User: The site on this target, the peptidase C24 domain of the European brown hare syndrome virus polyprotein, mixes nonpolar side chains with lysines and exposed backbone. How can a minibinder cover the greasy parts while satisfying the polar ones?

The target sequence: GLPGYLRFNGSGWMIHIGNGMYLSNTHTARSSCSEIVTCSPTTDLCLVKAEPIRSVAQIAEGTPVRDWKRASITTYGLKKTFSDSTKIDVLAYDGPTQTTHGDCGLPLFDEAGKVVAIHTGKLLGFSKMCTLIDCT

The starting binder: VSKRAARRRADYALHFVTEMIKVAAADPLVSQADKDQLHRYRRQIRGYLKRIDRGEDLDQTNRDVARVLNQMFDMAFNNPGFAKSIEWQ

Folding the sequences together gives this model.
């Protein structure tokens, strides 16, 4: 099963980081009319306020190596936001887990099991994309 | 870098460019210049695969593959002909 700190918002998953604060993809937080506290200007990541739950994720900065089904993943490059561009930074990753609409927000983990990224989408029908968590 | 890790990245890059070439062939929004660039990327990647298989300059070759991957990634996000290939899930 999925970790207890996850909630589905109707469009994707949110990760409870404590006291009713959640990490979410911006594109699903907006389409679900979530109570957005702040959005990253350069990534598909935002903070959402919602009813607190008992379970809290441990988050960190790092390179994801495992997905929510415990499958090993490999990451490739980070697309940087160009100056004055509306493009968002994503990180391509590869692994055996098949993904579809509604899977964004599911966590990717470092070797220690901390959440370091969230699933965001797919490119060319095969190349998965995720958003790194920025703890600044 | 190990030969195995460098090969994995180069194989991924080859798959990536192969799928881009398929999309470009089917889409009128992709210019001939972009199609030609994709074939140049594929030639470069094939050359890097040969170097990796020979164990030649693995660290530099791995960096060169990463550079080409980033350029292809940029093309996919910047060119409207690849917009349908981006699925926000």
């Amino acid at each position: 099963g999925l970790p207890g700190y996850l909630r589905f918002n109707g469009s994707g998953w949110m990760i409870h980081i404590g006291n009713g604060m959640y990490l979410s993809n911006t594109h699903t937080a907006r389409s679900s009319c979530s109570e957005i506290v702040t959005c990253s200007p350069t990534t598909d990541l935002c903070l959402v306020k919602a009813e607190p739950i008992r379970s809290v994720a441990q988050i960190a900065e790092g390179t994801p190596v495992r997905d929510w089904k415990r499958a090993s993943i490999t990451t490739y490059g980070l697309k940087k936001t160009f100056s004055d561009s509306t493009k968002i930074d994503v990180l391509a990753y590869d692994g055996p887990t098949q993904t579809t609409h509604g899977d964004c927000g599911l966590p990717l983990f470092d070797e220690a099991g901390k959440v370091v990224a969230i699933h965001t989408g797919k490119l060319l029908g095969f190349s998965k994309m995720c958003t790194l968590i920025d703890c600044t | 870098v190990s030969k195995r890790a460098a090969r994995r990245r180069a194989d991924y890059a080859l798959h990536f460019v192969t799928e881009m070439i398929k999309v470009a062939a089917a889409d009128p929004l992709v210019s001939q210049a972009d199609k030609d660039q994709l074939h140049r990327y594929r030639r470069q990647i094939r050359g890097y695969l040969k170097r990796i298989d020979r164990g030649e300059d693995l660290d530099q070759t791995n960096r060169d593959v990463a550079r080409v991957l980033n350029q292809m990634f940029d093309m996919a996000f910047n060119n409207p002909g690849f917009a349908k290939s981006i699925e926000w899930q």

Expert: The starting design lays helices against the target's Tyr76, Leu123, Leu124 and Phe126, and runs a short strand along target Lys122. All structures and changes in binding described here are predictions rather than measurements. Each candidate is compared with the parent sequence, the best design up to that point.

User: What happens with arginine in place of His15?

Expert: His15, in the binder's first helix, rests against target Phe126. The substitution is computed to be neutral and is not kept. Arginine meets the same ring, so either side chain seems able to cover it.

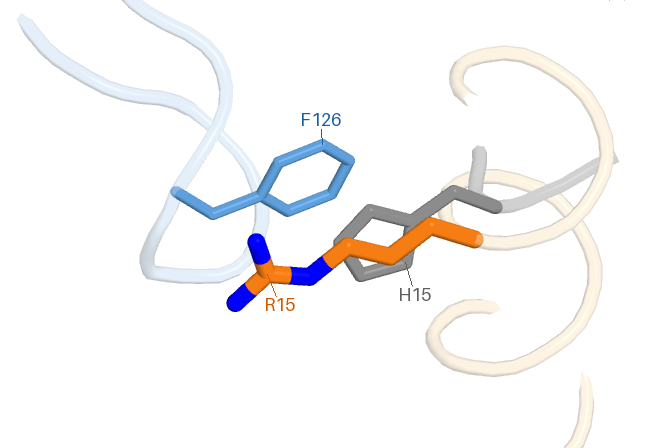
Arginine in place of His15 beside target Phe126, with the old side chain gray, the new one orange and the target blue. In every panel, a dashed line is a polar contact in that particular model; the text counts only contacts that most of the models share.

User: And histidine in place of Asn70?

Expert: Asn70, in the third helix, only grazes target Gly77 and Leu78. Binding is expected to stay about the same, so the parent sequence stands. Histidine reaches target Lys79, apparently to little benefit.

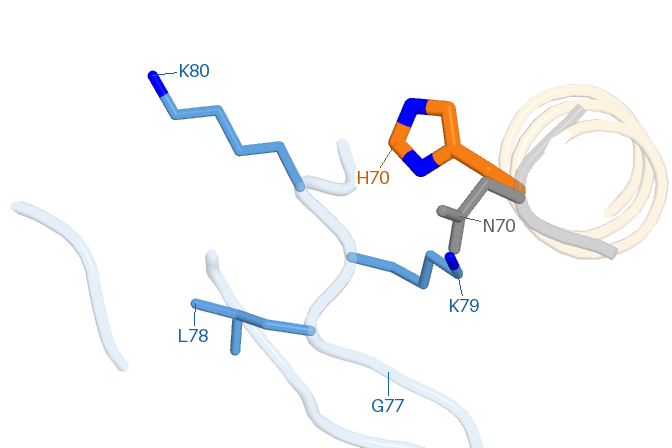
Histidine in place of Asn70, with target Gly77, Leu78, Lys79 and Lys80.

User: What about tyrosine in place of Trp88?

Expert: This strand residue touches target His27, Ile88 and Thr120. The substitution is expected to help slightly and is carried forward. Tyrosine keeps His27 and Thr120 but trades Ile88 for target Met129, which binder Ile86 now also touches. The smaller ring may let the strand settle a little differently.

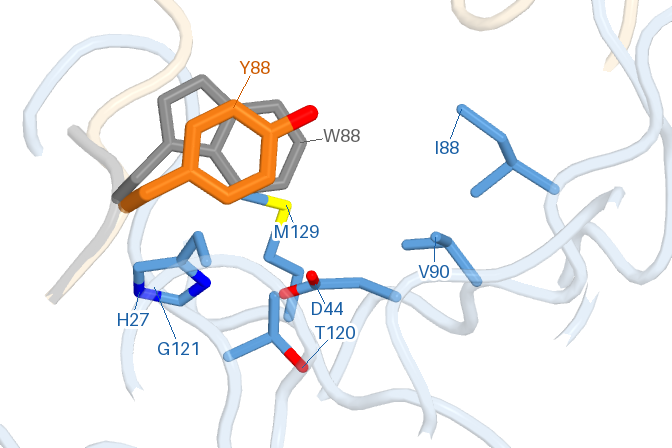
Tyrosine in place of Trp88, with target His27, Ile88, Thr120 and Met129.

User: Suppose a candidate has glutamine in place of Arg46, threonine in place of Ile86 and tryptophan in place of Tyr88.

Expert: Arg46, in the second helix, has no lasting target contact. Ile86 lies against target Leu123 and Met129, and Tyr88 against target His27, Thr120 and Met129. The combination is computed to be unfavorable and is dropped. Glutamine stays out of contact, tryptophan resumes its earlier contacts, and threonine hardly reaches the target. Lost nonpolar packing at position 86 is a plausible cause, though no substitution is isolated here.

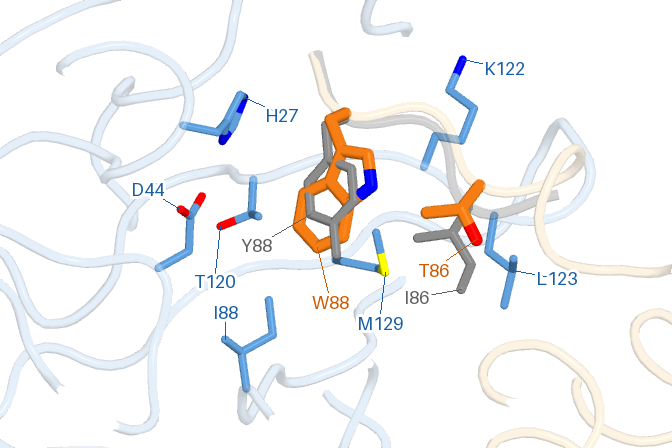
Tryptophan in place of Tyr88 and threonine in place of Ile86, with target His27, Thr120, Leu123 and Met129.

User: How does lysine in place of Arg8 fare?

Expert: In the parent sequence, this first-helix arginine just brushes target Tyr76. The change is expected neither to help nor to hurt, and Arg8 stays. Lysine hydrogen-bonds to target Thr74, perhaps only replacing bonds that both made with water.

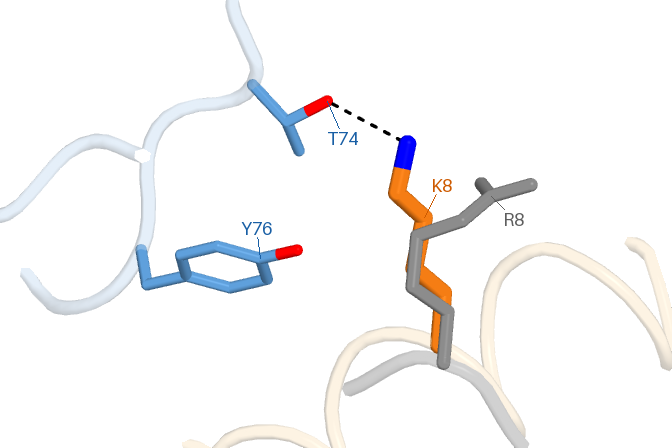
Lysine in place of Arg8, with target Thr74 and Tyr76.

User: And phenylalanine in place of Ile86?

Expert: Ile86 projects from the strand onto target Leu123 and Met129. This substitution is computed to be favorable and joins the parent sequence. The ring keeps both contacts and adds target Lys80, Gly121 and Lys122. It probably fills space that isoleucine leaves open, burying more nonpolar surface.

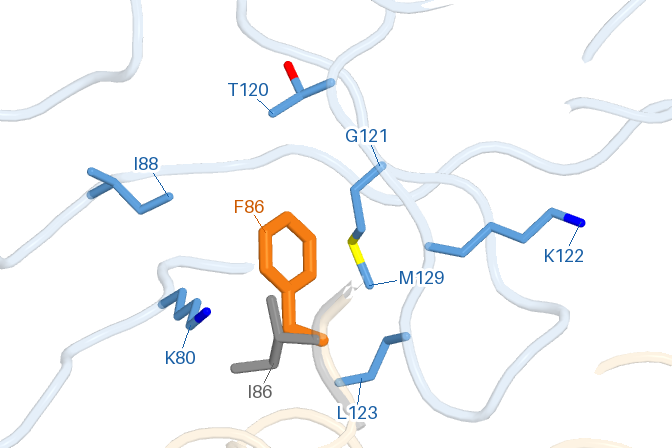
Phenylalanine in place of Ile86, with target Lys80, Gly121, Lys122, Leu123 and Met129.

User: What does isoleucine in place of Phe77 do?

Expert: From the third helix, Phe77 spans target Leu78, Lys79, Lys80, Val90, Leu123 and Met129. The computed effect is negligible, and phenylalanine remains. Isoleucine touches only target Lys80 and Thr81, but binder Phe73 picks up target Met129, so neighbors may compensate.

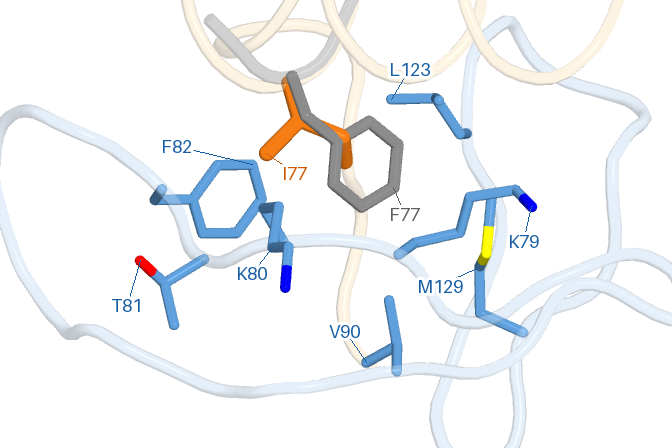
Isoleucine in place of Phe77, with target Lys80, Thr81, Val90, Leu123 and Met129.

User: What about tyrosine in place of Ser85?

Expert: Ser85, just before the strand, touches target Leu124 and hydrogen-bonds to its backbone. No real change in binding is expected, so serine is retained. Tyrosine also touches Leu124 and bonds to it backbone to backbone, which suggests that the side chain matters little.

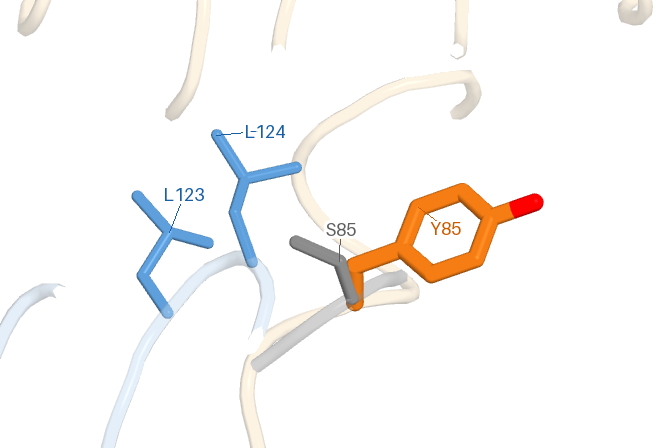
Tyrosine in place of Ser85, with target Leu123 and Leu124.

User: And isoleucine in place of Phe73?

Expert: This third-helix ring sits against target Tyr76, Leu78 and Ala92. The candidate is computed to be about level with the parent sequence and is set aside. Isoleucine meets target Thr81 instead, while binder Asn70 bonds to the backbone of target Gly77, possibly offsetting the lost packing.

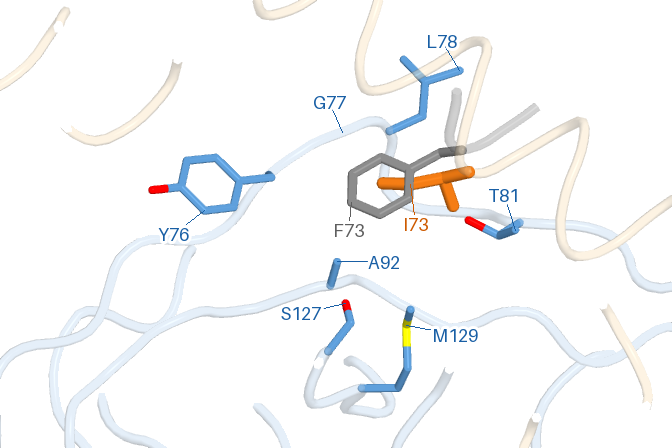
Isoleucine in place of Phe73, with target Tyr76, Leu78, Thr81 and Ala92.

User: How does arginine in place of His15 behave in the current parent sequence?

Expert: His15 still leans on target Phe126. The substitution is again computed to be neutral and is not adopted. Arginine preserves that contact, which is probably why little changes.

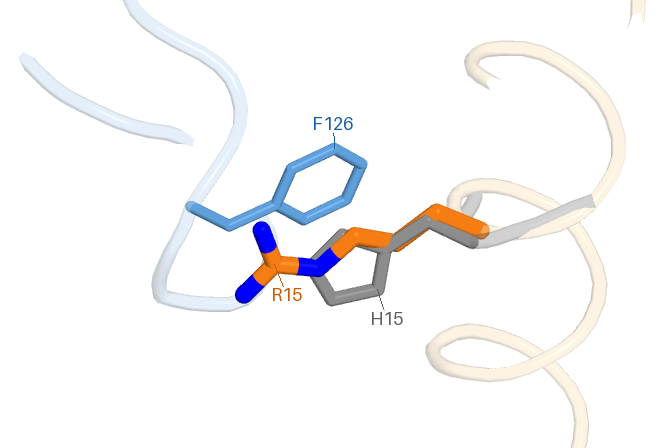
Arginine in place of His15, next to target Phe126.

User: Consider glutamate in place of Phe16, arginine in place of Gln71 and threonine in place of Phe86.

Expert: Phe16, in the first helix, covers target Leu123, Leu124, Phe126 and Ser127. Gln71, in the third, makes no consistent contact, and Phe86 touches target Lys80, Gly121 to Leu123, and Met129. Together the substitutions are expected to hurt greatly, and they are discarded. No reliable bound arrangement emerges, so the new contacts are unknown. Putting charged or polar groups where rings covered nonpolar surface is a likely cause, but the blame cannot be divided.

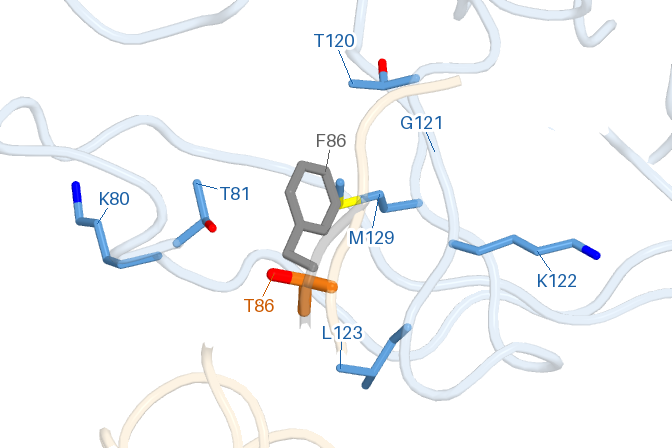
Threonine in place of Phe86, with target Lys80, Gly121, Lys122, Leu123 and Met129.

User: What happens with arginine in place of Tyr88?

Expert: Tyr88 now contacts target His27, Ile88 and Thr120. Arginine is computed to be unfavorable, so tyrosine stays. Of those contacts only His27 survives, suggesting that a flexible, charged chain fills this spot less well than an aromatic ring.

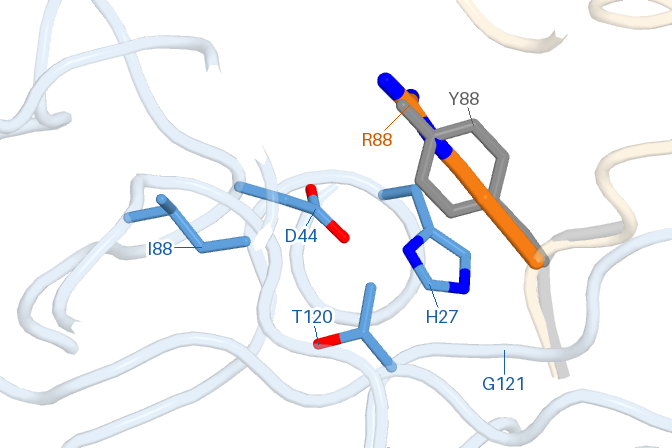
Arginine in place of Tyr88, with target His27, Asp44, Ile88 and Thr120.

User: And valine in place of Arg9?

Expert: Arg9, in the first helix, lies against target Tyr76. Valine is expected to make little difference and is not kept. It touches the same ring, so the charge appears dispensable.

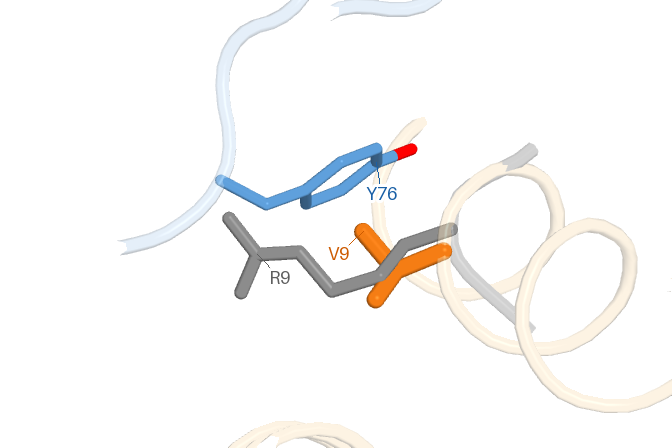
Valine in place of Arg9, beside target Tyr76.

User: What about lysine in place of Ala26, aspartate in place of Asn70 and tryptophan in place of Tyr88?

Expert: Ala26, in the first helix, has no stable target contact. Asn70 skims target Gly77, and Tyr88 meets target His27, Ile88 and Thr120. The set is computed to be slightly favorable and becomes the parent sequence. Binder Lys26 stays out of contact, while the new Asp70 and the binder's existing Asp74 form salt bridges with target Lys80. Tryptophan keeps tyrosine's partners and adds target Asp44. Charge pairing may explain the gain, especially as tyrosine earlier edged out tryptophan, but no single substitution can be credited.

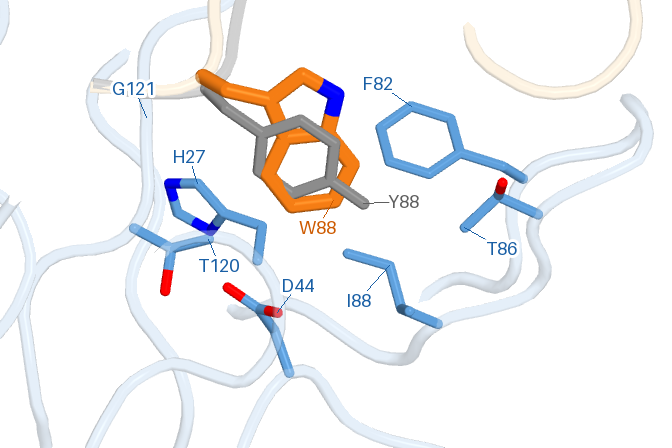
Tryptophan in place of Tyr88, with target His27, Asp44, Ile88 and Thr120.

User: Which design is best overall?

Expert: It is the candidate just described: VSKRAARRRADYALHFVTEMIKVAAKDPLVSQADKDQLHRYRRQIRGYLKRIDRGEDLDQTNRDVARVLDQMFDMAFNNPGFAKSFEWQ

It differs from the start by lysine in place of Ala26, aspartate in place of Asn70 and phenylalanine in place of Ile86, with position 88 back to tryptophan. Its predicted binding is far better than the starting design's, and its interface is modelled with confidence.

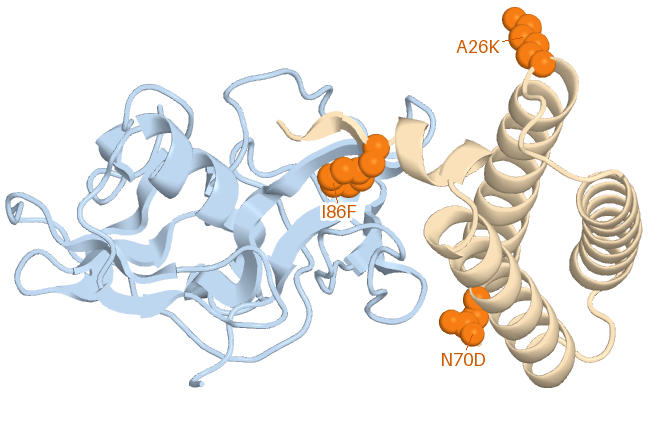
The final complex, with the target pale blue, the binder pale orange and the side chains that differ from the start as orange spheres.

User: So what does this target want from a binder?

Expert: The predictions favor aromatic side chains on the binder's strand. The clearest case is phenylalanine at 86, against target Leu123 and Met129, followed by tyrosine or tryptophan at 88, against target His27 and Thr120. Binder Glu87 and Gln89, never varied, supply backbone hydrogen bonds to the target.

On the helices, binder Phe16 covers the target's Leu123, Leu124 and Phe126, and acidic residues at 70 and 74 pair with target Lys80, though support for these comes only from contacts and combined substitutions. Binder positions 8, 9, 15, 73, 77 and 85 tolerate the replacements examined without gaining from them. The predictions argue against arginine at 88 and, less certainly, against polar or charged side chains at 16 and 86, where the target offers largely nonpolar surface.